The target was a nitrite reductase/ring-hydroxylating ferredoxin subunit from Aquimarina, or possibly one domain of it: MKYILSIISLLLFISCADDDRIQNPYLPNVAVNFQVNLNLPQFNELDFPGGSAVLRREDTGIYGTYIRNIDNTTFVAFELTDPNHKIQACSSLNVANEKATCGCSDANSYNLIFGQPEDSSLPYSLKAYRVQKQGNILTITN

The starting binder was an antibody Fv: VH: EVQLLESGGGLVQPGGSLRLSCAASGFLFDFVEMNWVRQAPGKGLEWVSSITTDGGDTYYADSVKGRFTISRDNSKNTLYLQMNSLRAEDTAVYYCAGWLFKKFREVWGQGTTVTVSS VL: DIQMTQSPSSLSASVGDRVTITCRSSQRILQNLNWYQQKPGKAPKLLIFVADSLVSGVPSRFRGSGSETDFTLTISGLQPEDSATYYCQQYYSNPYTFGGGTKVEIK

Co-folded model of the target and the binder:
């Protein structure tokens, strides 16, 4: 009984130490709460594993959101702003070939599967949002 | 209400100096890259200068480099443009502008007029 | 510096017409391109960013397209209130240069 409680407490402390949100000084905390209806023609590809969509509109974050269907149950969503330097107009990420590329002269790039930088010396991955599917509606939140 | 208000324009002789101010309200100024853009009478838009969110990096058009200095005071939500060694070709309306990430649009001031003539 | 070459410098068209404005950059800028509308005596208004993304509240008759070096602004069904000067701007690298502008007049 006591040892099980101690293990649970230790696991909780380990989990609290990895909050990436505390470690990113460049990106403001912007409320994100929007929906995607998978029945709409512009989202046809998102309804299949490996499909994706880019949304750049009010309430989709700082410069927009990329959404990818992993296996119809799991979806990932990433903020389209370079997390590794001060925000500039060029910080808006360009999406092509499952890669996000910063438009600034540094040309920082990120894979769009896990949001990891291609240059392993960069300290921050893409900011991720939560995705929940209910029927044909995706809800994206932070 | 989101707002940018420029001030400090006026008439000045060649070789003179002016300091423009741009007061910001209604948004998170600290997270916005700020820009100065000018427009000479009857001419197109010309980007003049930009400054990063903390003021640490500054950029200038070749036409003003060495003469103009952009700065910001985030505690006062204010952007500045110090203009030295003014020339007749600096005569323009000067705008400040920034990107409003939550609204996905840009905010511009109304402009302040600088006239450089003898 | 990245030069932005805008064409035409002016055009005259009728209400309901489809008009096309082009913008070419001197180097590849991905999709880091803005389109602005400016009416006389007013500050510019951003219409389109990331080459093809319409700013909220801008009428759907405005469309942007292109990438790398060649970009187009299209107005489908020109309206009287679209009489203005239009500018492209790259924001790929500082200095964030503008095109020379296109004046659109209604016949």
């Amino acid at each position: 009984m006591k040892y099980i409680l101690s293990i649970i407490s230790l696991l909780l402390f380990i989990s609290c130490a990895d909050d990436d949100r505390i470690q990113n000084p460049y990106l403001p905390n912007v409320a994100v709460n929007f929906q995607v209806n998978l029945n709409l023609p512009q989202f046809n590809e998102l309804d299949f594993p490996g499909g994706s969509a880019v949304l750049r509109r009010e309430d989709t974050g700082i410069y927009g959101t990329y959404i990818r269907n992993i296996d119809n149950t799991t979806f990932v969503a990433f903020e389209l702003t370079d997390p590794n330097h001060k925000i500039q107009a060029c910080s808006s990420l360009n999406v092509a070939n499952e890669k996000a590329t910063c438009g600034c002269s540094d040309a920082n790039s990120y894979n769009l599967i896990f949001g990891q930088p291609e240059d392993s010396s960069l300290p921050y991955s893409l900011k991720a949002y939560r995705v929940q599917k209910q029927g044909n509606i995706l809800t994206i939140t932070n | 209400e989101v707002q940018l208000l420029e001030s400090g324009g006026g008439l000045v002789q060649p070789g003179g100096s002016l300091r423009l101010s741009c007061a910001a309200s209604g948004f998170l100024f600290d997270f916005v890259e700020m820009n100065w853009v000018r427009q000479a009478p009857g001419k197109g838009l010309e980007w003049v200068s930009s400054i990063t969110t903390d003021g640490g990096d500054t950029y200038y058009a070749d036409s003003v480099k060495g003469r103009f200095t952009i700065s910001r005071d985030n505690s006062k939500n204010t952007l500045y443009l110090q203009m030295n060694s003014l020339r007749a070709e600096d005569t323009a309306v000067y705008y400040c502008a920034g990107w409003l990430f939550k609204k996905f649009r840009e905010v511009w001031g109304q402009g302040t007029t600088v006239t450089v003539s003898s | 510096d990245i030069q932005m070459t805008q064409s035409p410098s002016s055009l005259s068209a009728s209400v309901g017409d489809r008009v096309t404005i082009t913008c070419r950059s001197s180097q590849r800028i991905l999709q880091n391109l803005n389109w602005y509308q400016q009416k006389p005596g007013k500050a510019p208004k951003l219409l389109i960013f990331v080459a093809d993304s319409l700013v909220s509240g801008v009428p759907s008759r405005f469309r942007g397209s292109g990438s790398e070096t060649d970009f187009t602004l299209t107005i489908s069904g020109l309206q009287p209130e679209d009489s203005a000067t239009y500018y492209c701007q790259q924001y790929y690298s500082n200095p964030y240069t503008f095109g020379g502008g296109t004046k659109v007049e209604i016949k």

The site consisted mostly of target loops, around Pro28, from Arg56 to Gly64, and from Lys86 to Ser105, the last stretch also including helical and strand residues. The heavy chain lay against the first two regions and reached target Lys86, Gln88 and Ala89, while the light chain met target Arg56, Ala89, Asn94 and Gly103. Binder residues carry the prefix H: or L: for the heavy or light chain, and numbering is sequential along each chain. All structures and binding effects described here were computed, and none was measured.

In the presence of L:V55A, predicted binding to the target appeared enhanced over the starting design. Neither L:Val55 nor the smaller alanine touched the target consistently, so the contacts did not explain the gain. An indirect effect on this part of CDR-L2 was one possibility. The variant became the running best.

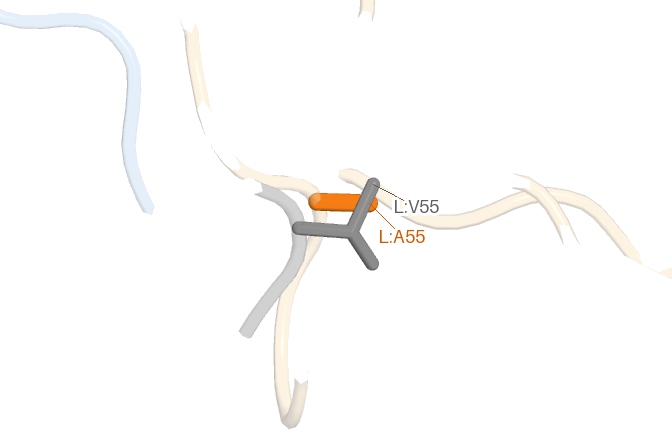
L:V55A, with no target residue near enough to draw; close-ups show the old side chain in gray, the new one in orange and target residues in blue. The close-ups each come from a single predicted structure, whose polar contacts are dashed; the description keeps to bonds found in a majority of the models.

The H:E33Y variant's predicted affinity for the target decreased. H:Glu33, in CDR-H1, had rested against target Gln88 and hydrogen-bonded to the backbone of Ala89. Tyrosine kept the packing but lost that bond, suggesting that a bulky ring was a poor substitute for a carboxylate able to reach the backbone. Glutamate stayed.

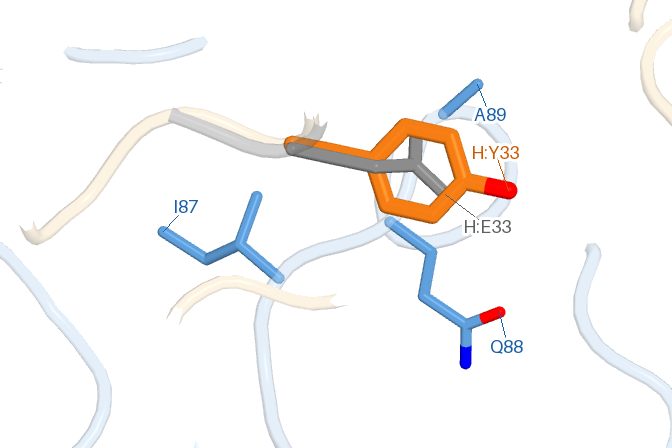
H:E33Y with target Ile87, Gln88 and Ala89.

When H:D54Y, H:W99Y and L:Y92V were made together, binding was predicted to be far poorer. H:Asp54 had formed a salt bridge with target Lys86, H:Trp99 had contacted Tyr63 and hydrogen-bonded to the Ile62 backbone, and L:Tyr92 had lain against Gly103. The variant could not be placed reliably on the target, so its new contacts were unknown. Three interface residues had changed at once, and none could be blamed individually. All three edits were dropped.

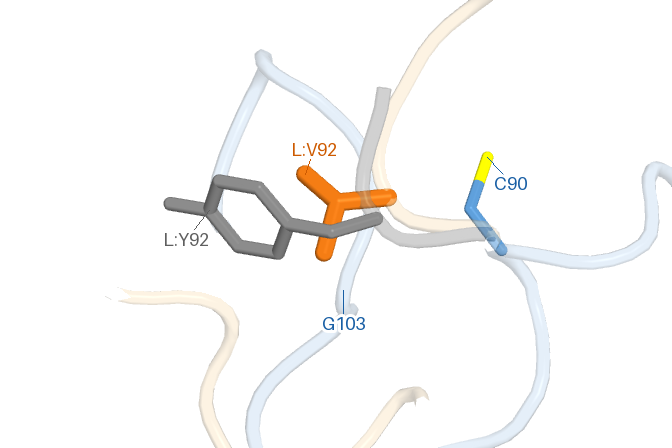
L:Y92V with target Cys90 and Gly103.

The L:Y96K mutation greatly boosted predicted affinity for the target. L:Tyr96, in CDR-L3, had packed against target Ala89, whereas lysine only grazed it. Exchanging a rigid ring for a flexible, charged side chain revealed no new interaction that could account for so large a gain. The edit joined L:V55A in the running best.

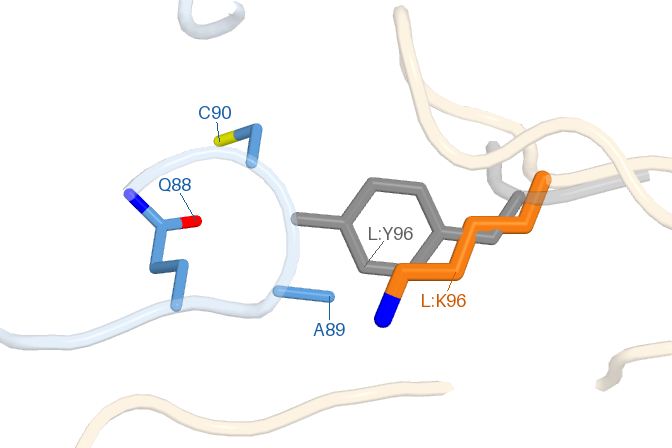
L:Y96K with target Gln88, Ala89 and Cys90.

The binder bearing H:L100I, L:Q31K and L:K96Y was predicted to engage the target far less tightly than the running best. H:100 made no lasting contact as leucine or isoleucine, and L:31 kept its backbone hydrogen bond to target Asn94. The restored L:Tyr96 packed on Ala89 again, while L:Ser56 lost a hydrogen bond to target Glu58. Undoing the lysine edit may have contributed, but its effect could not be separated from the others. The set was discarded.

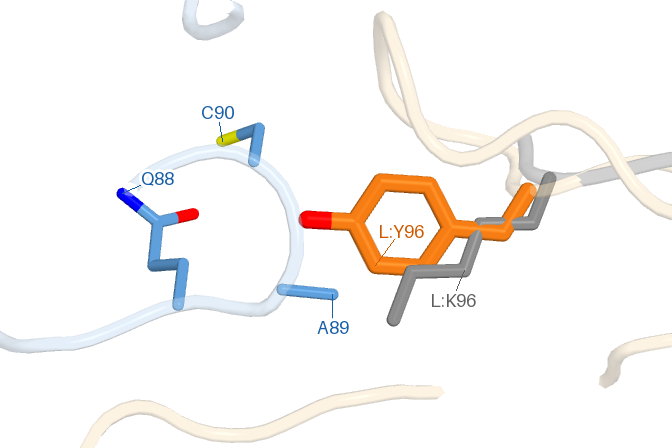
L:K96Y with target Gln88, Ala89 and Cys90.

In the presence of L:Q31K alone, predicted binding appeared essentially unaffected. This CDR-L1 residue bonded to target Asn94 through its own backbone, which glutamine and lysine offer equally. That probably explained why the added charge mattered little. The running best was unchanged.

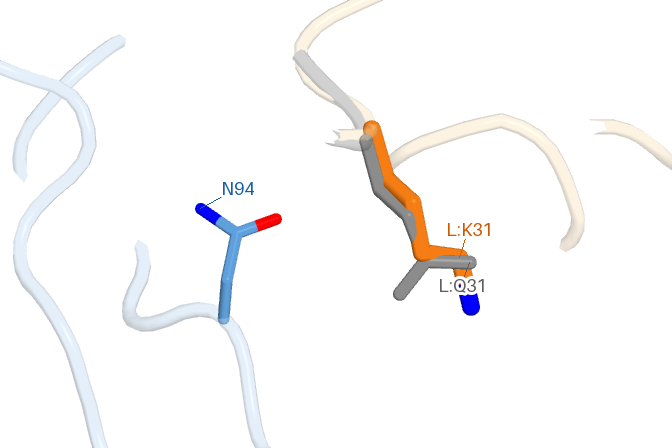
L:Q31K with target Asn94.

The predicted affinity of the variant combining L:Q31K, L:P95T and L:K96Y increased. L:Lys31 retained the bond to target Asn94, L:Tyr96 regained its packing on Ala89, and L:95 had no persistent contact as proline or threonine. New hydrogen bonds appeared nearby: H:Glu33 and L:Asn94 each bonded to target Gln88, and the L:Ser93 backbone paired with that of target Gly103.

Proline restricts backbone geometry, so its removal may have let CDR-L3 settle differently. However, L:P95T was never tested alone, and the gain belonged to the combination. The same L:Q31K and L:K96Y edits had fared badly alongside H:L100I, showing how much an outcome could depend on the accompanying changes. All three edits were carried forward, with L:V55A, as the running best.

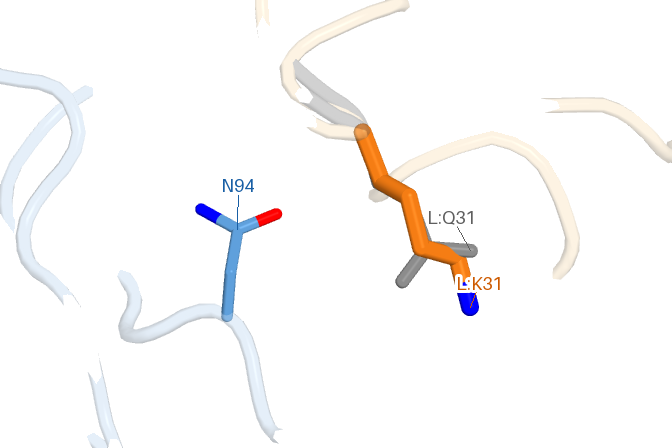
L:Q31K with target Asn94.

When H:D57S was made, binding was predicted to be poorer. H:Asp57, in CDR-H2, had formed a salt bridge with target Lys86, and the short, neutral serine held no contact in its place. The bond from H:Glu33 to target Gln88 also disappeared. Losing the negative partner for the lysine was a likely cause, and aspartate was kept.

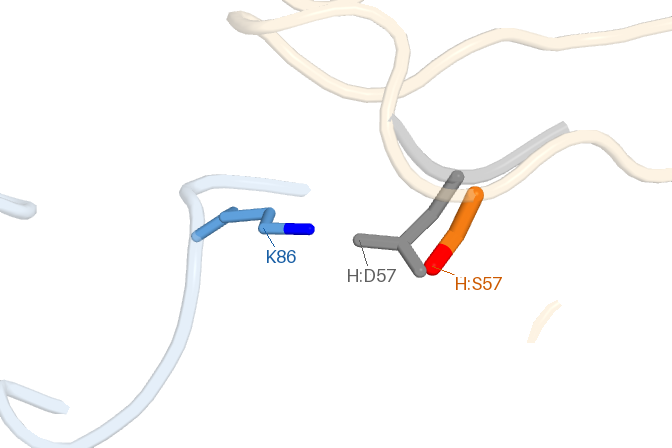
H:D57S with target Lys86.

The L:S93T mutation compromised predicted affinity. Threonine preserved the backbone pairing with target Gly103 and added packing on Ser105. Across the interface, though, H:Trp99 lost its bond to the target Ile62 backbone, and H:Lys102 lost both its packing on Val30 and its backbone bond with Asp59. The extra methyl group may have shifted the binder enough to disturb CDR-H3. Serine was retained.

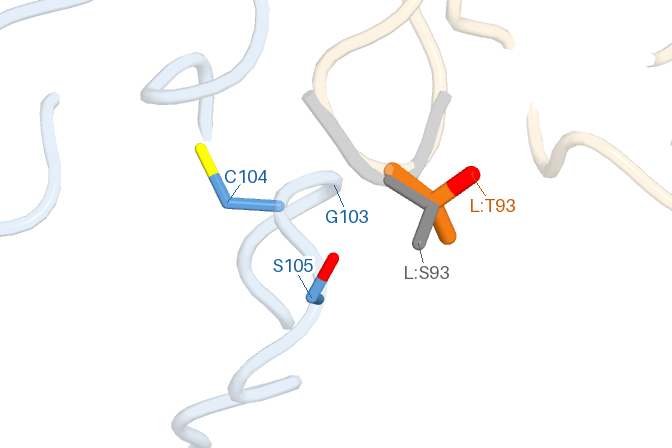
L:S93T with target Gly103, Cys104 and Ser105.

The binder bearing H:D57A was expected to engage the target less tightly than the running best. Like serine, alanine gave up the salt bridge to target Lys86 and supplied nothing in return. H:Glu33 again lost its bond to target Gln88, and L:Asn94 came away from Cys104. With both a polar and a nonpolar small residue falling short, the aspartate's charge and reach seemed important. The edit was not kept.

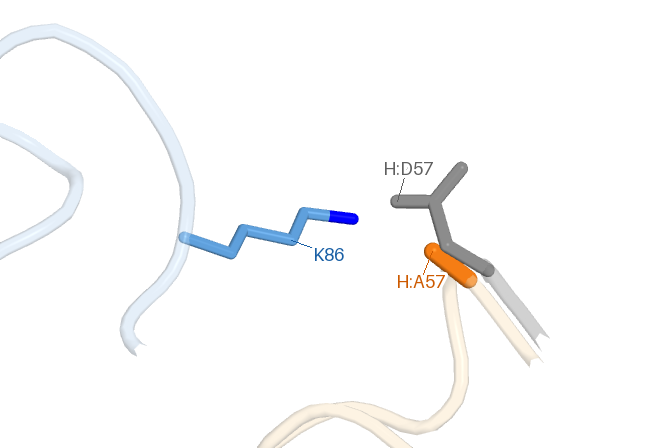
H:D57A with target Lys86.

In the presence of L:V50W, predicted binding appeared sharply diminished. L:Val50, in CDR-L2, had touched target Arg56, and tryptophan extended that contact to Ser92, Leu93 and Asn94. Meanwhile L:Ser53 lost its packing on target Arg56, and the hydrogen bonds from L:Ser56 to Glu58 and from H:Glu33 to Gln88 vanished. The large ring plausibly gained its contacts by displacing the surrounding interface. Valine remained.

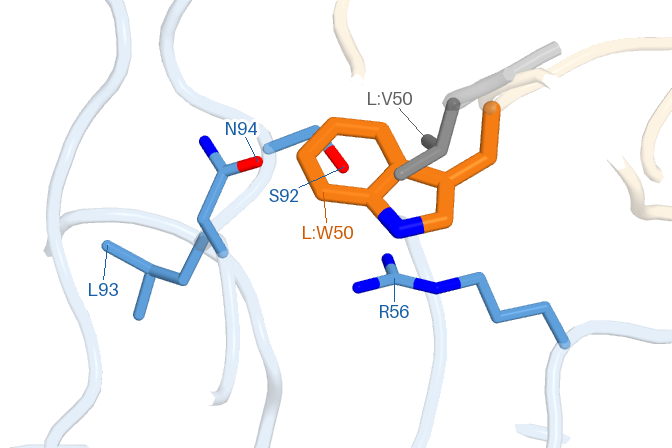
L:V50W with target Arg56, Ser92, Leu93 and Asn94.

The predicted affinity of the variant carrying H:E33Y, H:D54W and H:F101M decreased. H:Tyr33 packed more widely than glutamate and hydrogen-bonded to target Tyr63, but gave up the bonds to Gln88 and the Ala89 backbone. H:Met101 kept the phenylalanine's contacts with target Pro28 and Ile62 while trading Val30 for Ile87, and H:Thr53 gained packing and hydrogen bonds with Ile87. H:Trp54 found no stable contact, and target Lys86 lost its salt bridges to both H:54 and H:Asp57. The new interactions apparently did not repay the lost ones, and the set was rejected.

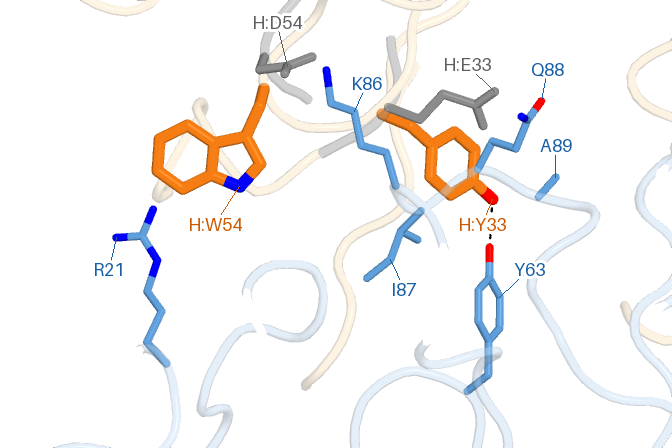
H:E33Y and H:D54W with target Arg21, Tyr63, Lys86, Ile87, Gln88 and Ala89.

When H:Y59R, H:F104W and L:N94E were made together, binding was predicted to be poorer. H:Arg59 lost the tyrosine's packing on target Gln88. H:Phe104 had lain along the target loop from Arg56 to Gly64, and tryptophan, although larger, no longer touched Thr60, Gly61 or Gly64. L:Glu94 still bonded to target Ser105 and added packing on Cys90, but no longer bonded to Gln88. H:Glu33 also lost its Gln88 bond, and H:Trp99 and H:Lys102 let go of interactions with target Ile62 and Val30. Any of the edits could have been responsible, and none was adopted.

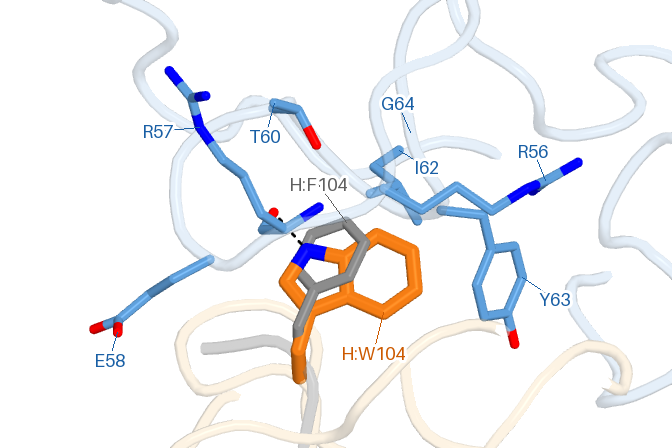
H:F104W with target Arg56, Arg57, Glu58, Thr60, Ile62, Tyr63 and Gly64.

The H:S50N mutation compromised predicted affinity. H:Ser50 had no regular target contact, and asparagine merely brushed target Gln88. H:Glu33 lost its bond to that glutamine, L:Ser56 its bond to Glu58, and L:Asn94 its packing on Cys104. A larger polar group here may have disturbed the arrangement around Gln88, so the running best kept serine.

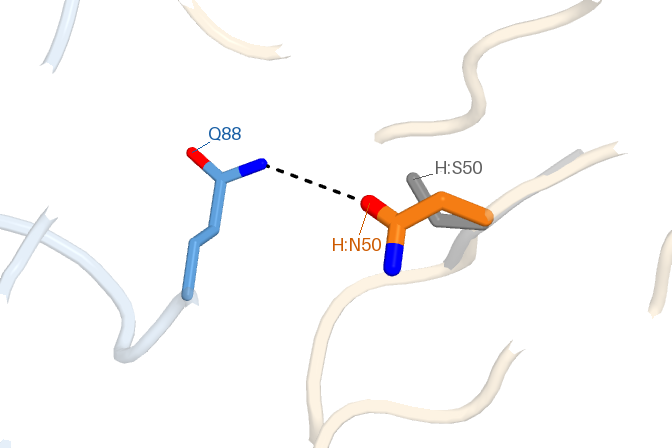
H:S50N with target Gln88.

The binder bearing H:F104M was predicted to engage the target about as tightly as the running best. Methionine covered less of the target loop than phenylalanine but still reached Arg57, Gly61, Ile62 and Tyr63. H:Lys102 exchanged its salt bridge with target Asp59 for packing against it. A flexible hydrophobic side chain thus seemed sufficient at this CDR-H3 position, though it offered no advantage and was not carried forward.

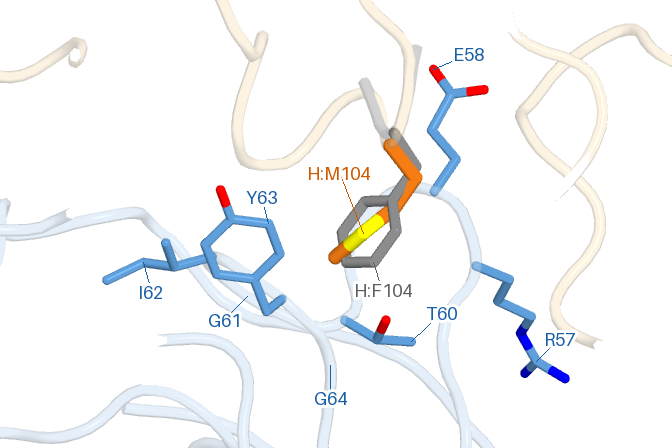
H:F104M with target Arg57, Glu58, Thr60, Gly61, Ile62, Tyr63 and Gly64.

In the presence of H:D57Q, L:S56T and L:Y91W, predicted binding appeared greatly diminished. Neutral H:Gln57 lost the salt bridge to target Lys86, and L:Thr56 only skimmed Glu58, to which serine had hydrogen-bonded. L:Trp91 kept the tyrosine's packing on target Ala89 and Cys90 and added Ser92. As with H:D57A, the contacts from H:Glu33 to Gln88 and from L:Asn94 to Cys104 suffered. The result agreed with the earlier H:57 edits, although the light-chain changes could have deepened the loss. The variant was set aside.

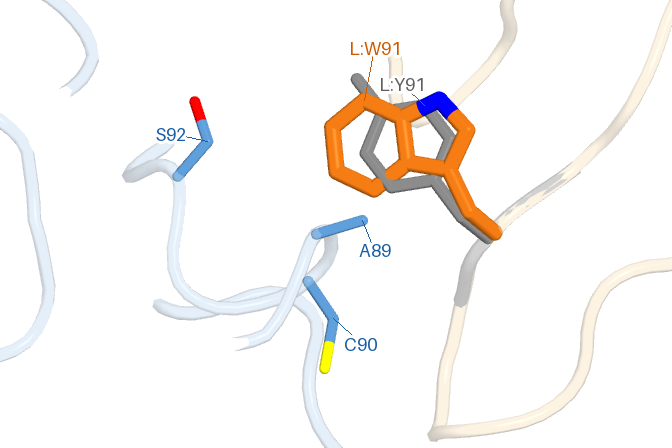
L:Y91W with target Ala89, Cys90 and Ser92.

The best design overall carried L:Q31K, L:V55A and L:P95T, with tyrosine back at L:96 and the heavy chain unchanged. It was predicted to bind far better than the start, and its interface was modelled with confidence. Its sequence was: VH: EVQLLESGGGLVQPGGSLRLSCAASGFLFDFVEMNWVRQAPGKGLEWVSSITTDGGDTYYADSVKGRFTISRDNSKNTLYLQMNSLRAEDTAVYYCAGWLFKKFREVWGQGTTVTVSS VL: DIQMTQSPSSLSASVGDRVTITCRSSQRILKNLNWYQQKPGKAPKLLIFVADSLASGVPSRFRGSGSETDFTLTISGLQPEDSATYYCQQYYSNTYTFGGGTKVEIK

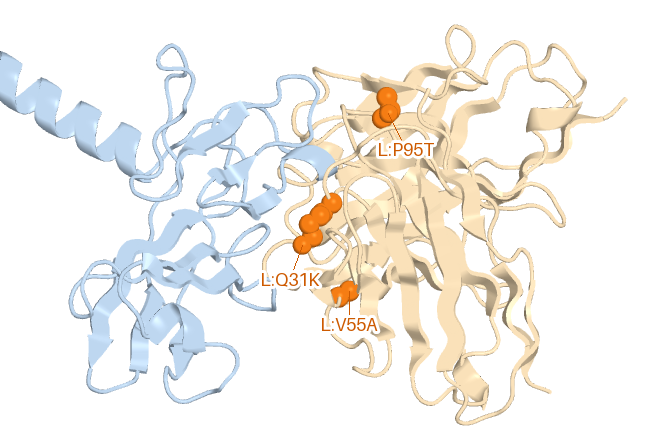
The final complex, with the target in pale blue, the binder in pale orange and side chains that differ from the start as orange spheres.

For this target, the predictions favored keeping a polar network intact. Target Lys86 was best met by aspartates at H:54 and H:57, with the clearest evidence at H:57. Target Gln88 and the Ala89 backbone suited glutamate at H:33, supported by H:Tyr59 and L:Asn94. Small serines were preferred at H:50 and L:93, and L:Ser56 supplied a hydrogen bond to target Glu58.

The target loop from Arg56 to Gly64 was covered by hydrophobic CDR-H3 residues, namely H:Trp99, H:Phe101 and either phenylalanine or methionine at H:104, with H:Lys102 pairing with target Asp59. L:Tyr91 and L:Tyr96 lay against target Ala89, although lysine at L:96 was favored while L:Pro95 was present. L:31 accepted glutamine or lysine. Positions without direct contact also deserved attention: alanine was favored at L:55, and threonine at L:95 was part of a favorable combination. The predictions argued against neutralizing H:57, placing tyrosine at H:33, or enlarging H:50, L:50 or L:93, where added contact came at the expense of hydrogen bonds elsewhere.